Biochemist: The target is bacterial glutamine--fructose-6-phosphate aminotransferase [isomerizing].

Target sequence: MQEQIREMIEGYYDAKDFLFVGRGLNFPIALEGALKLKEISYIHAEGYAAGELKHGPIALIDKDMPVMALVPQDAVYQKTISNVEEIRARQGRLLLIGTEGDEHLADLTDDVLYLPKVHEELNPLLYTIPAQLLSYEIANRRGCDVDQPRNLAKSVTVE

Starting minibinder sequence: MTKQERLYQVWDLMEETPFQMVDAIDDYKSDPDITEEDYDRELNRLARRYKELNAEASELMRLIFQ

This is the structural model for those sequences.
Amino acid sequence: MQEQIREMIEGYYDAKDFLFVGRGLNFPIALEGALKLKEISYIHAEGYAAGELKHGPIALIDKDMPVMALVPQDAVYQKTISNVEEIRARQGRLLLIGTEGDEHLADLTDDVLYLPKVHEELNPLLYTIPAQLLSYEIANRRGCDVDQPRNLAKSVTVE
Amino acid sequence: MTKQERLYQVWDLMEETPFQMVDAIDDYKSDPDITEEDYDRELNRLARRYKELNAEASELMRLIFQ
């Protein structure tokens, strides 16, 4: 998972704003991802309930705004997909985190992380991991540029 | 082990926990000898383990970036 994330973020790790979105049980996880990114990198990141995008944040979405969306196959899946399609229509830069075997996500973007299917009440425990990992890898990649290019001043990733 | 190496380990352990919960749920449904009390105790144990791991991940991230 971390290698795929490192490859995907190369095109947007230095974006000025990041958006995390989720619906229902996934909304607190979107908040966690955004909070973590702000805490460790001090950049602007916000978590939003996917259904609230139309009340403001949707106007900010364009090709320069990464949007990380939590899209498990759960009871609110179809509504979340509709929100993701709205983001895509505004040319938002989508990274989707969803259920293994969900081939529809690949039709929406090339940037898809797949997690195993579990009872939907357990998804928050599973989806917290890529939300935190994504925020960590973005902050780490930005730290390499700010402190010294190619210098791992804060951490080493080995073994 | 570096803090970063431990952080990846912690995320791996966190990922295992929901699957251990699935196993506990399935065992309870299929084994009449498992009491509701034993089932609740096991789920609570797993929830506490996850909470502890998540707190460790958060602290490691704080230390790495401060």

Structural biologist: All structures and effects on binding here are computed predictions, not measurements.

Biochemist: In the first round, is Q4P/F19L deleterious to binding?

Structural biologist: No, it is predicted to be advantageous, and it becomes the template for further mutations. In the binder's first helix, Gln4 hydrogen-bonds to target Ser155, whereas Pro4 only grazes target Tyr136. Leu19 brushes the target's Pro116 and Val118, where Phe19 packs properly. These lighter contacts don't explain the gain.

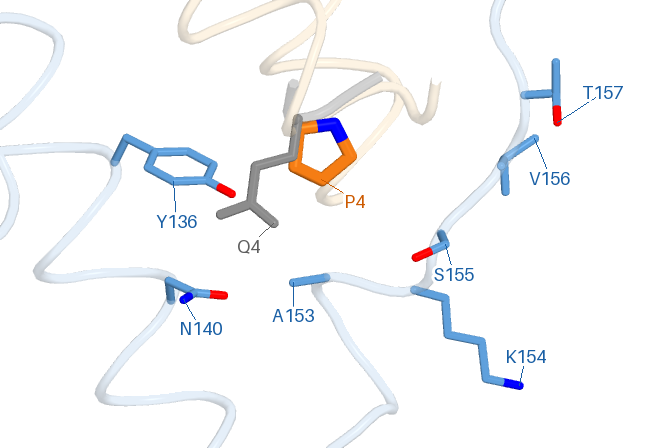
Q4P near target Tyr136 and Ser155, with the old side chain gray, the new one orange and target residues blue. In every panel, a dashed line is a polar contact in that particular model; some don't hold up in repeat predictions, and the text doesn't count them.

Biochemist: How would you characterise the impact of K3L on the bound state?

Structural biologist: The modelled bound state is about as stable as before, so the template stays. Lys3, early in the binder's first helix, has no lasting partner, while leucine reaches target Val156 and Val158. Extra hydrophobic contact there apparently adds little.

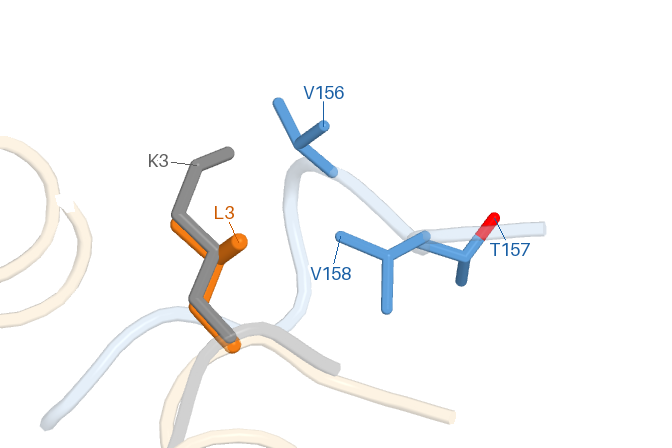
K3L beside target Val156, Thr157 and Val158.

Biochemist: Does binding get worse or better with P18V?

Structural biologist: Better, by prediction, and Val18 joins the template. Both side chains rest against target Leu125 and Leu126, but valine supplies the backbone NH that proline lacks, which may regularise the first helix. Elsewhere, binder Tyr8 gains contact with target Tyr136 and binder Asp26 hydrogen-bonds to target His119, while binder Glu15 leaves target Ile129.

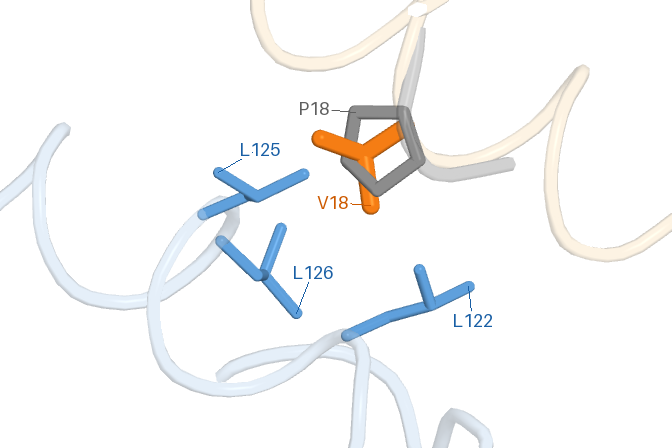
P18V beside target Leu122, Leu125 and Leu126.

Biochemist: Does the reversion L19F improve affinity?

Structural biologist: No, predicted affinity is steady, and the template keeps Leu19. Phenylalanine restores packing against the target's loop residues Pro116 and Val118, where leucine only skims Val118. That indifference suggests Q4P drives the first round's gain, although this comparison now includes binder Val18.

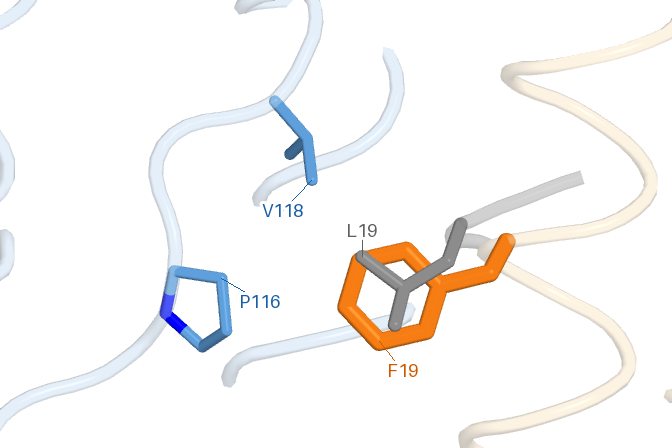
L19F beside target Pro116 and Val118.

Biochemist: Is M14Y worth pursuing for binding?

Structural biologist: No, it is predicted to bind far worse. Methionine and tyrosine both meet target Ile129 from the first helix, but binder Met61 now loses target Ile40. A rigid aromatic ring may fit poorly where a flexible chain sits comfortably, disturbing the packing further along.

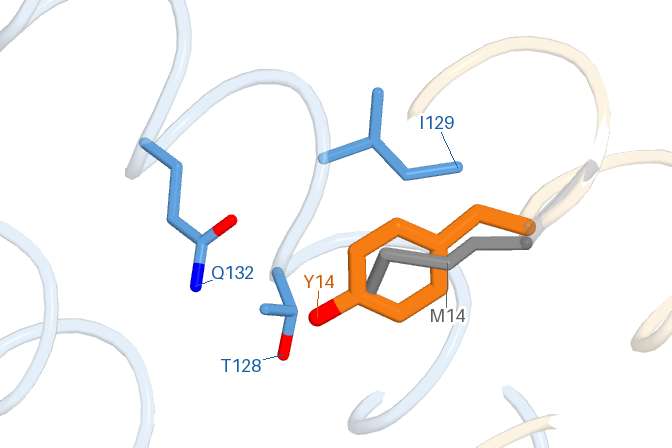
M14Y beside target Thr128, Ile129 and Gln132.

Biochemist: Is Y8W going to bind the target worse?

Structural biologist: Yes, worse in the predictions. Binder Tyr8 packs against the target's Gln2, Leu133 and Tyr136 and hydrogen-bonds to its Arg6 and Glu137. Tryptophan touches Gln2, Leu133 and Glu137 but makes neither bond, so tyrosine's hydroxyl, both donor and acceptor, probably matters. Binder Val18 also gains target Leu122, while binder Met61 loses target Ile40.

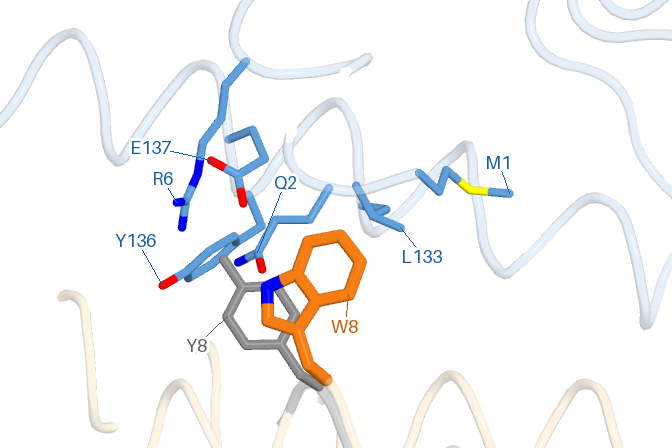
Y8W among target Gln2, Arg6, Leu133, Tyr136 and Glu137.

Biochemist: Is M21A/D26P deleterious?

Structural biologist: Yes, it is expected to weaken binding. Binder Met21 spans target Leu122 and Leu125, while alanine reaches only Leu122. Pro26 gives up the hydrogen bond to target His119 and may strain the first helix, and binder Val22 trades target His119 for Leu122. Either mutation could be responsible.

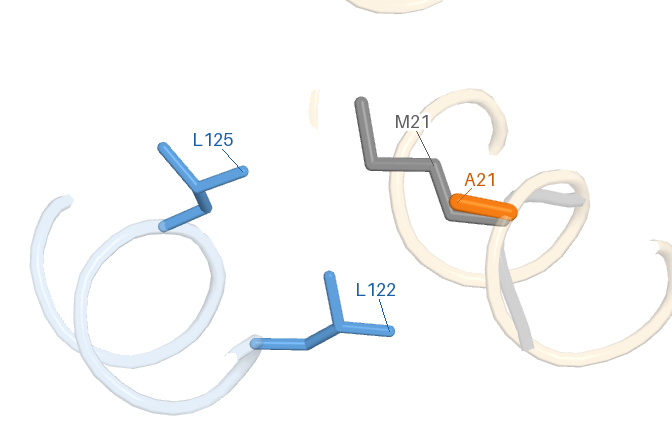
M21A beside target Leu122 and Leu125.

Biochemist: What does L7S/Y8S do to the bound state?

Structural biologist: The modelled bound state is greatly destabilised. Binder Leu7 leans on target Tyr136, whereas Ser7 has no steady partner. Ser8 replaces tyrosine's whole network with a hydrogen bond to target Gln2, which binder Trp11 now also touches. The small polar side chains probably leave the target's Leu133 and Tyr136 poorly covered, though their shares can't be separated.

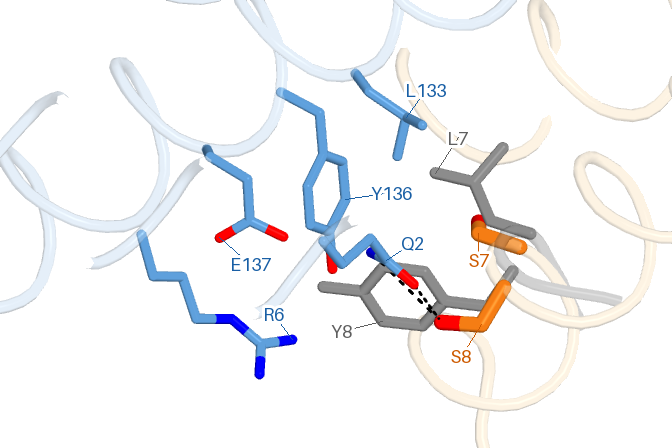
L7S/Y8S near target Gln2, Arg6, Leu133, Tyr136 and Glu137.

Biochemist: Is binding worse or better with I64W?

Structural biologist: Worse, according to the prediction. Ile64, in the binder's second helix, sits against target Tyr136. Tryptophan keeps that contact, reaches target Ser155 and hydrogen-bonds to target Asn140. Those additions look favorable, so the contacts leave the decline unexplained.

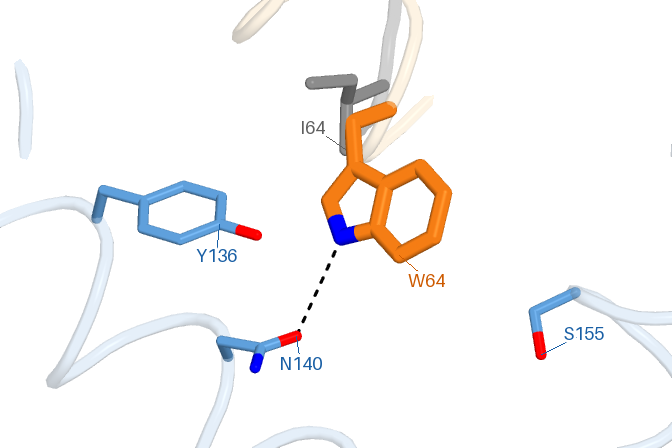
I64W beside target Tyr136, Asn140 and Ser155.

Biochemist: Does D26L/M61Q improve affinity?

Structural biologist: No, predicted affinity drops sharply. The variant can't be placed reliably on the target, so its contacts are unknown. In the template, Asp26 bonds to target His119, and Met61, in the second helix, nestles among target Lys36, Ile40, Gln132 and Tyr136. Losing that bond, burying a polar amide, or both could be costly.

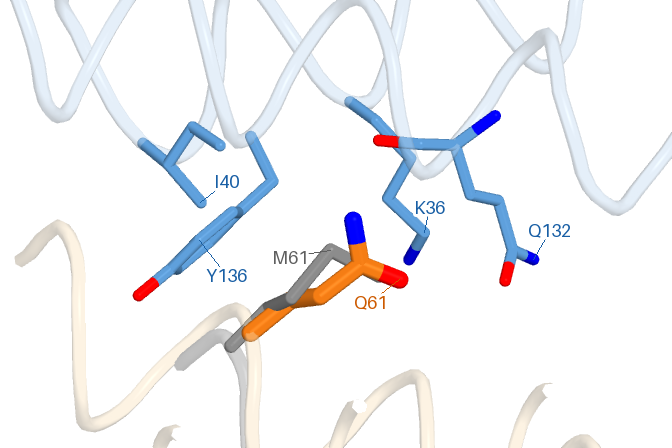
M61Q, with the variant laid onto the template's pose, near target Lys36, Ile40, Gln132 and Tyr136.

Biochemist: Is S30A/D38A worth pursuing?

Structural biologist: Not for binding, which is computed to be essentially unchanged. Ser30 in the binder's first helix and Asp38 in its second make no persistent target contact, and neither do the alanines. The template stays as it is.

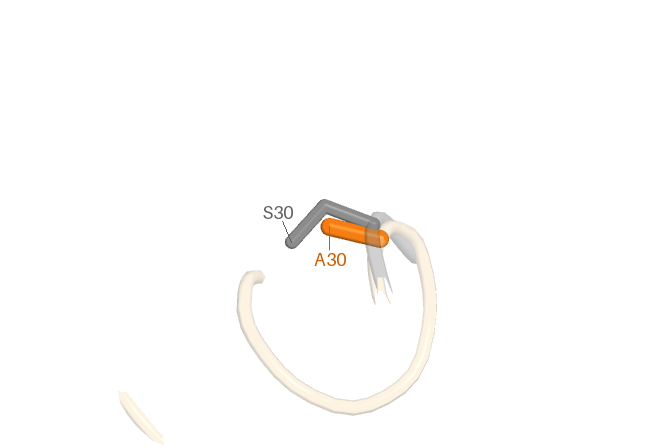
S30A, with no target residue close enough to be drawn.

Biochemist: Is I25Q/F65W going to bind worse?

Structural biologist: Yes, it is predicted to. In the first helix, Gln25 keeps isoleucine's contact with target His119 and adds a hydrogen bond to target Glu121. In the second, Trp65 keeps phenylalanine's contacts with target Ile40, Tyr136, Ala139 and Asn140 and adds Gly143. The contacts neither explain the loss nor single out a mutation.

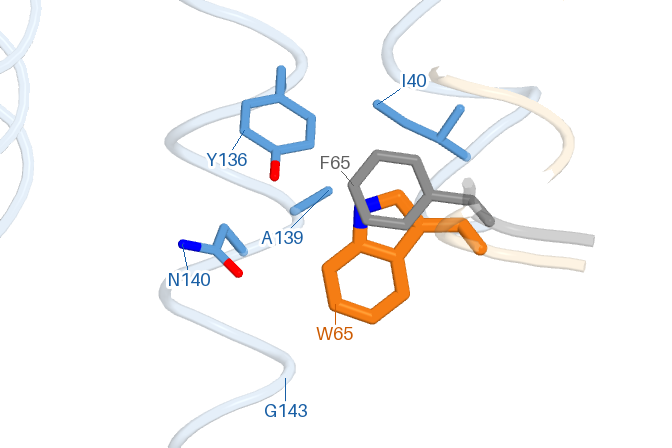
F65W among target Ile40, Tyr136, Ala139, Asn140 and Gly143.

Biochemist: Is M14L/K29L deleterious to binding?

Structural biologist: No, it is predicted to be neutral, and the template is unchanged. Binder Leu14 meets target Ile129 as methionine does, while Leu29 loses only lysine's glancing touch on target His119. Set beside M14Y, this suggests position 14 accepts a medium aliphatic chain more readily than a ring.

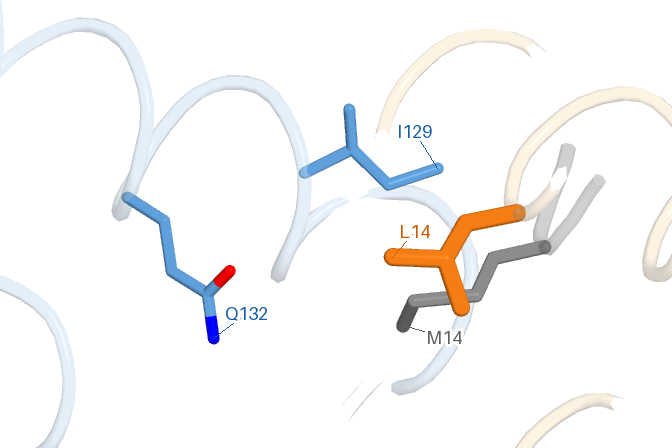
M14L beside target Ile129 and Gln132.

Biochemist: How does I25L/D26L affect the bound state?

Structural biologist: The modelled bound state is destabilised. Both leucines touch target His119, but binder Asp26's hydrogen bond is gone. Binder Val22 also loses His119, and binder Tyr8 loses target Tyr136. Every variant replacing Asp26 fares worse, hinting that its bond matters, though none changes it alone. The steeper fall with D26L/M61Q suggests M61Q does harm of its own.

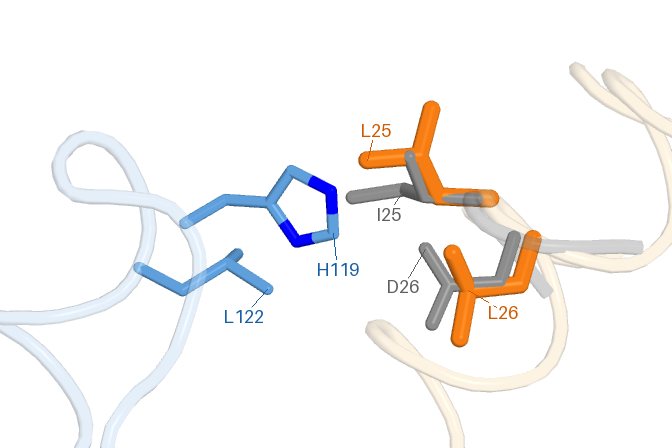
I25L/D26L beside target His119 and Leu122.

Biochemist: Does binding get worse or better with M21L?

Structural biologist: Most likely neither, the predictions say, so Met21 stays. Leucine holds target Leu122 but lets go of Leu125, and binder Tyr8 loses target Tyr136. Both contacts seem dispensable, so losing Leu125 alone probably doesn't explain the M21A/D26P result.

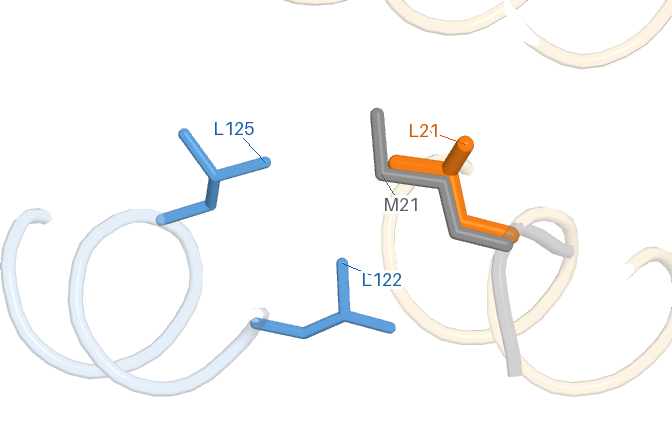
M21L beside target Leu122 and Leu125.

Biochemist: Does K29Y improve affinity for the target?

Structural biologist: No, computed affinity holds about level, and the mutation isn't kept. Lys29, late in the binder's first helix, only grazes target His119, and tyrosine finds no lasting partner. The position seems peripheral to the interface.

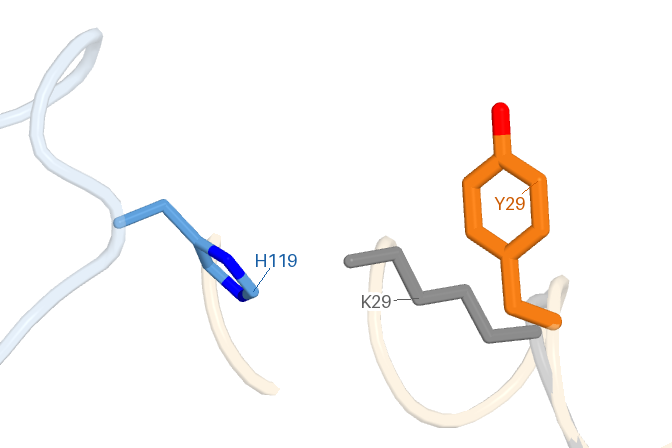
K29Y near target His119.

Biochemist: Which design ranks best overall?

Structural biologist: The template carrying Q4P/P18V/F19L, which is predicted to bind far better than the start and has a confidently modelled interface.

Its sequence: MTKPERLYQVWDLMEETVLQMVDAIDDYKSDPDITEEDYDRELNRLARRYKELNAEASELMRLIFQ

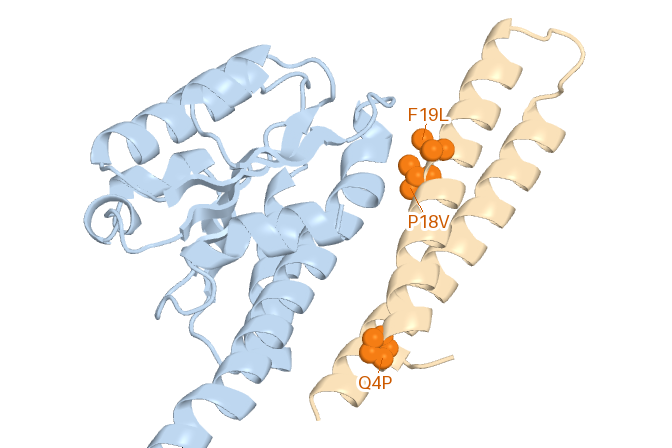
The whole final complex, with the target pale blue, the binder pale orange and the side chains changed by Q4P/P18V/F19L as orange spheres.

Biochemist: What does this target want from a binder?

Structural biologist: The predictions favor a largely hydrophobic face across two helices, with a few well-placed hydrogen bonds. Binder Leu7, Tyr8, Trp11, Met61, Ile64 and Phe65 gather around target Tyr136. Binder Trp11 and Asn54 hydrogen-bond to target Gln132, and binder Tyr50 to the backbone of target Leu125, though no round varies those three.

Along the binder's first helix, they favor tyrosine at 8 for target Arg6 and Glu137, methionine or leucine at 14 and 21 for target Ile129 and Leu122, and valine over proline at 18 for target Leu125 and Leu126. Paired mutations lend less certain support to binder Pro4, Leu7, Ile25, Asp26, Met61 and Phe65. Binder positions 3, 19, 29, 30 and 38 tolerate the changes tried.

The predictions argue against tyrosine at 14, tryptophan at 8 or 64, and serines at 7 and 8 together, and probably against a polar residue at 61 or giving up the bond to target His119. They give no reason to enlarge a side chain simply so that it touches more of the target.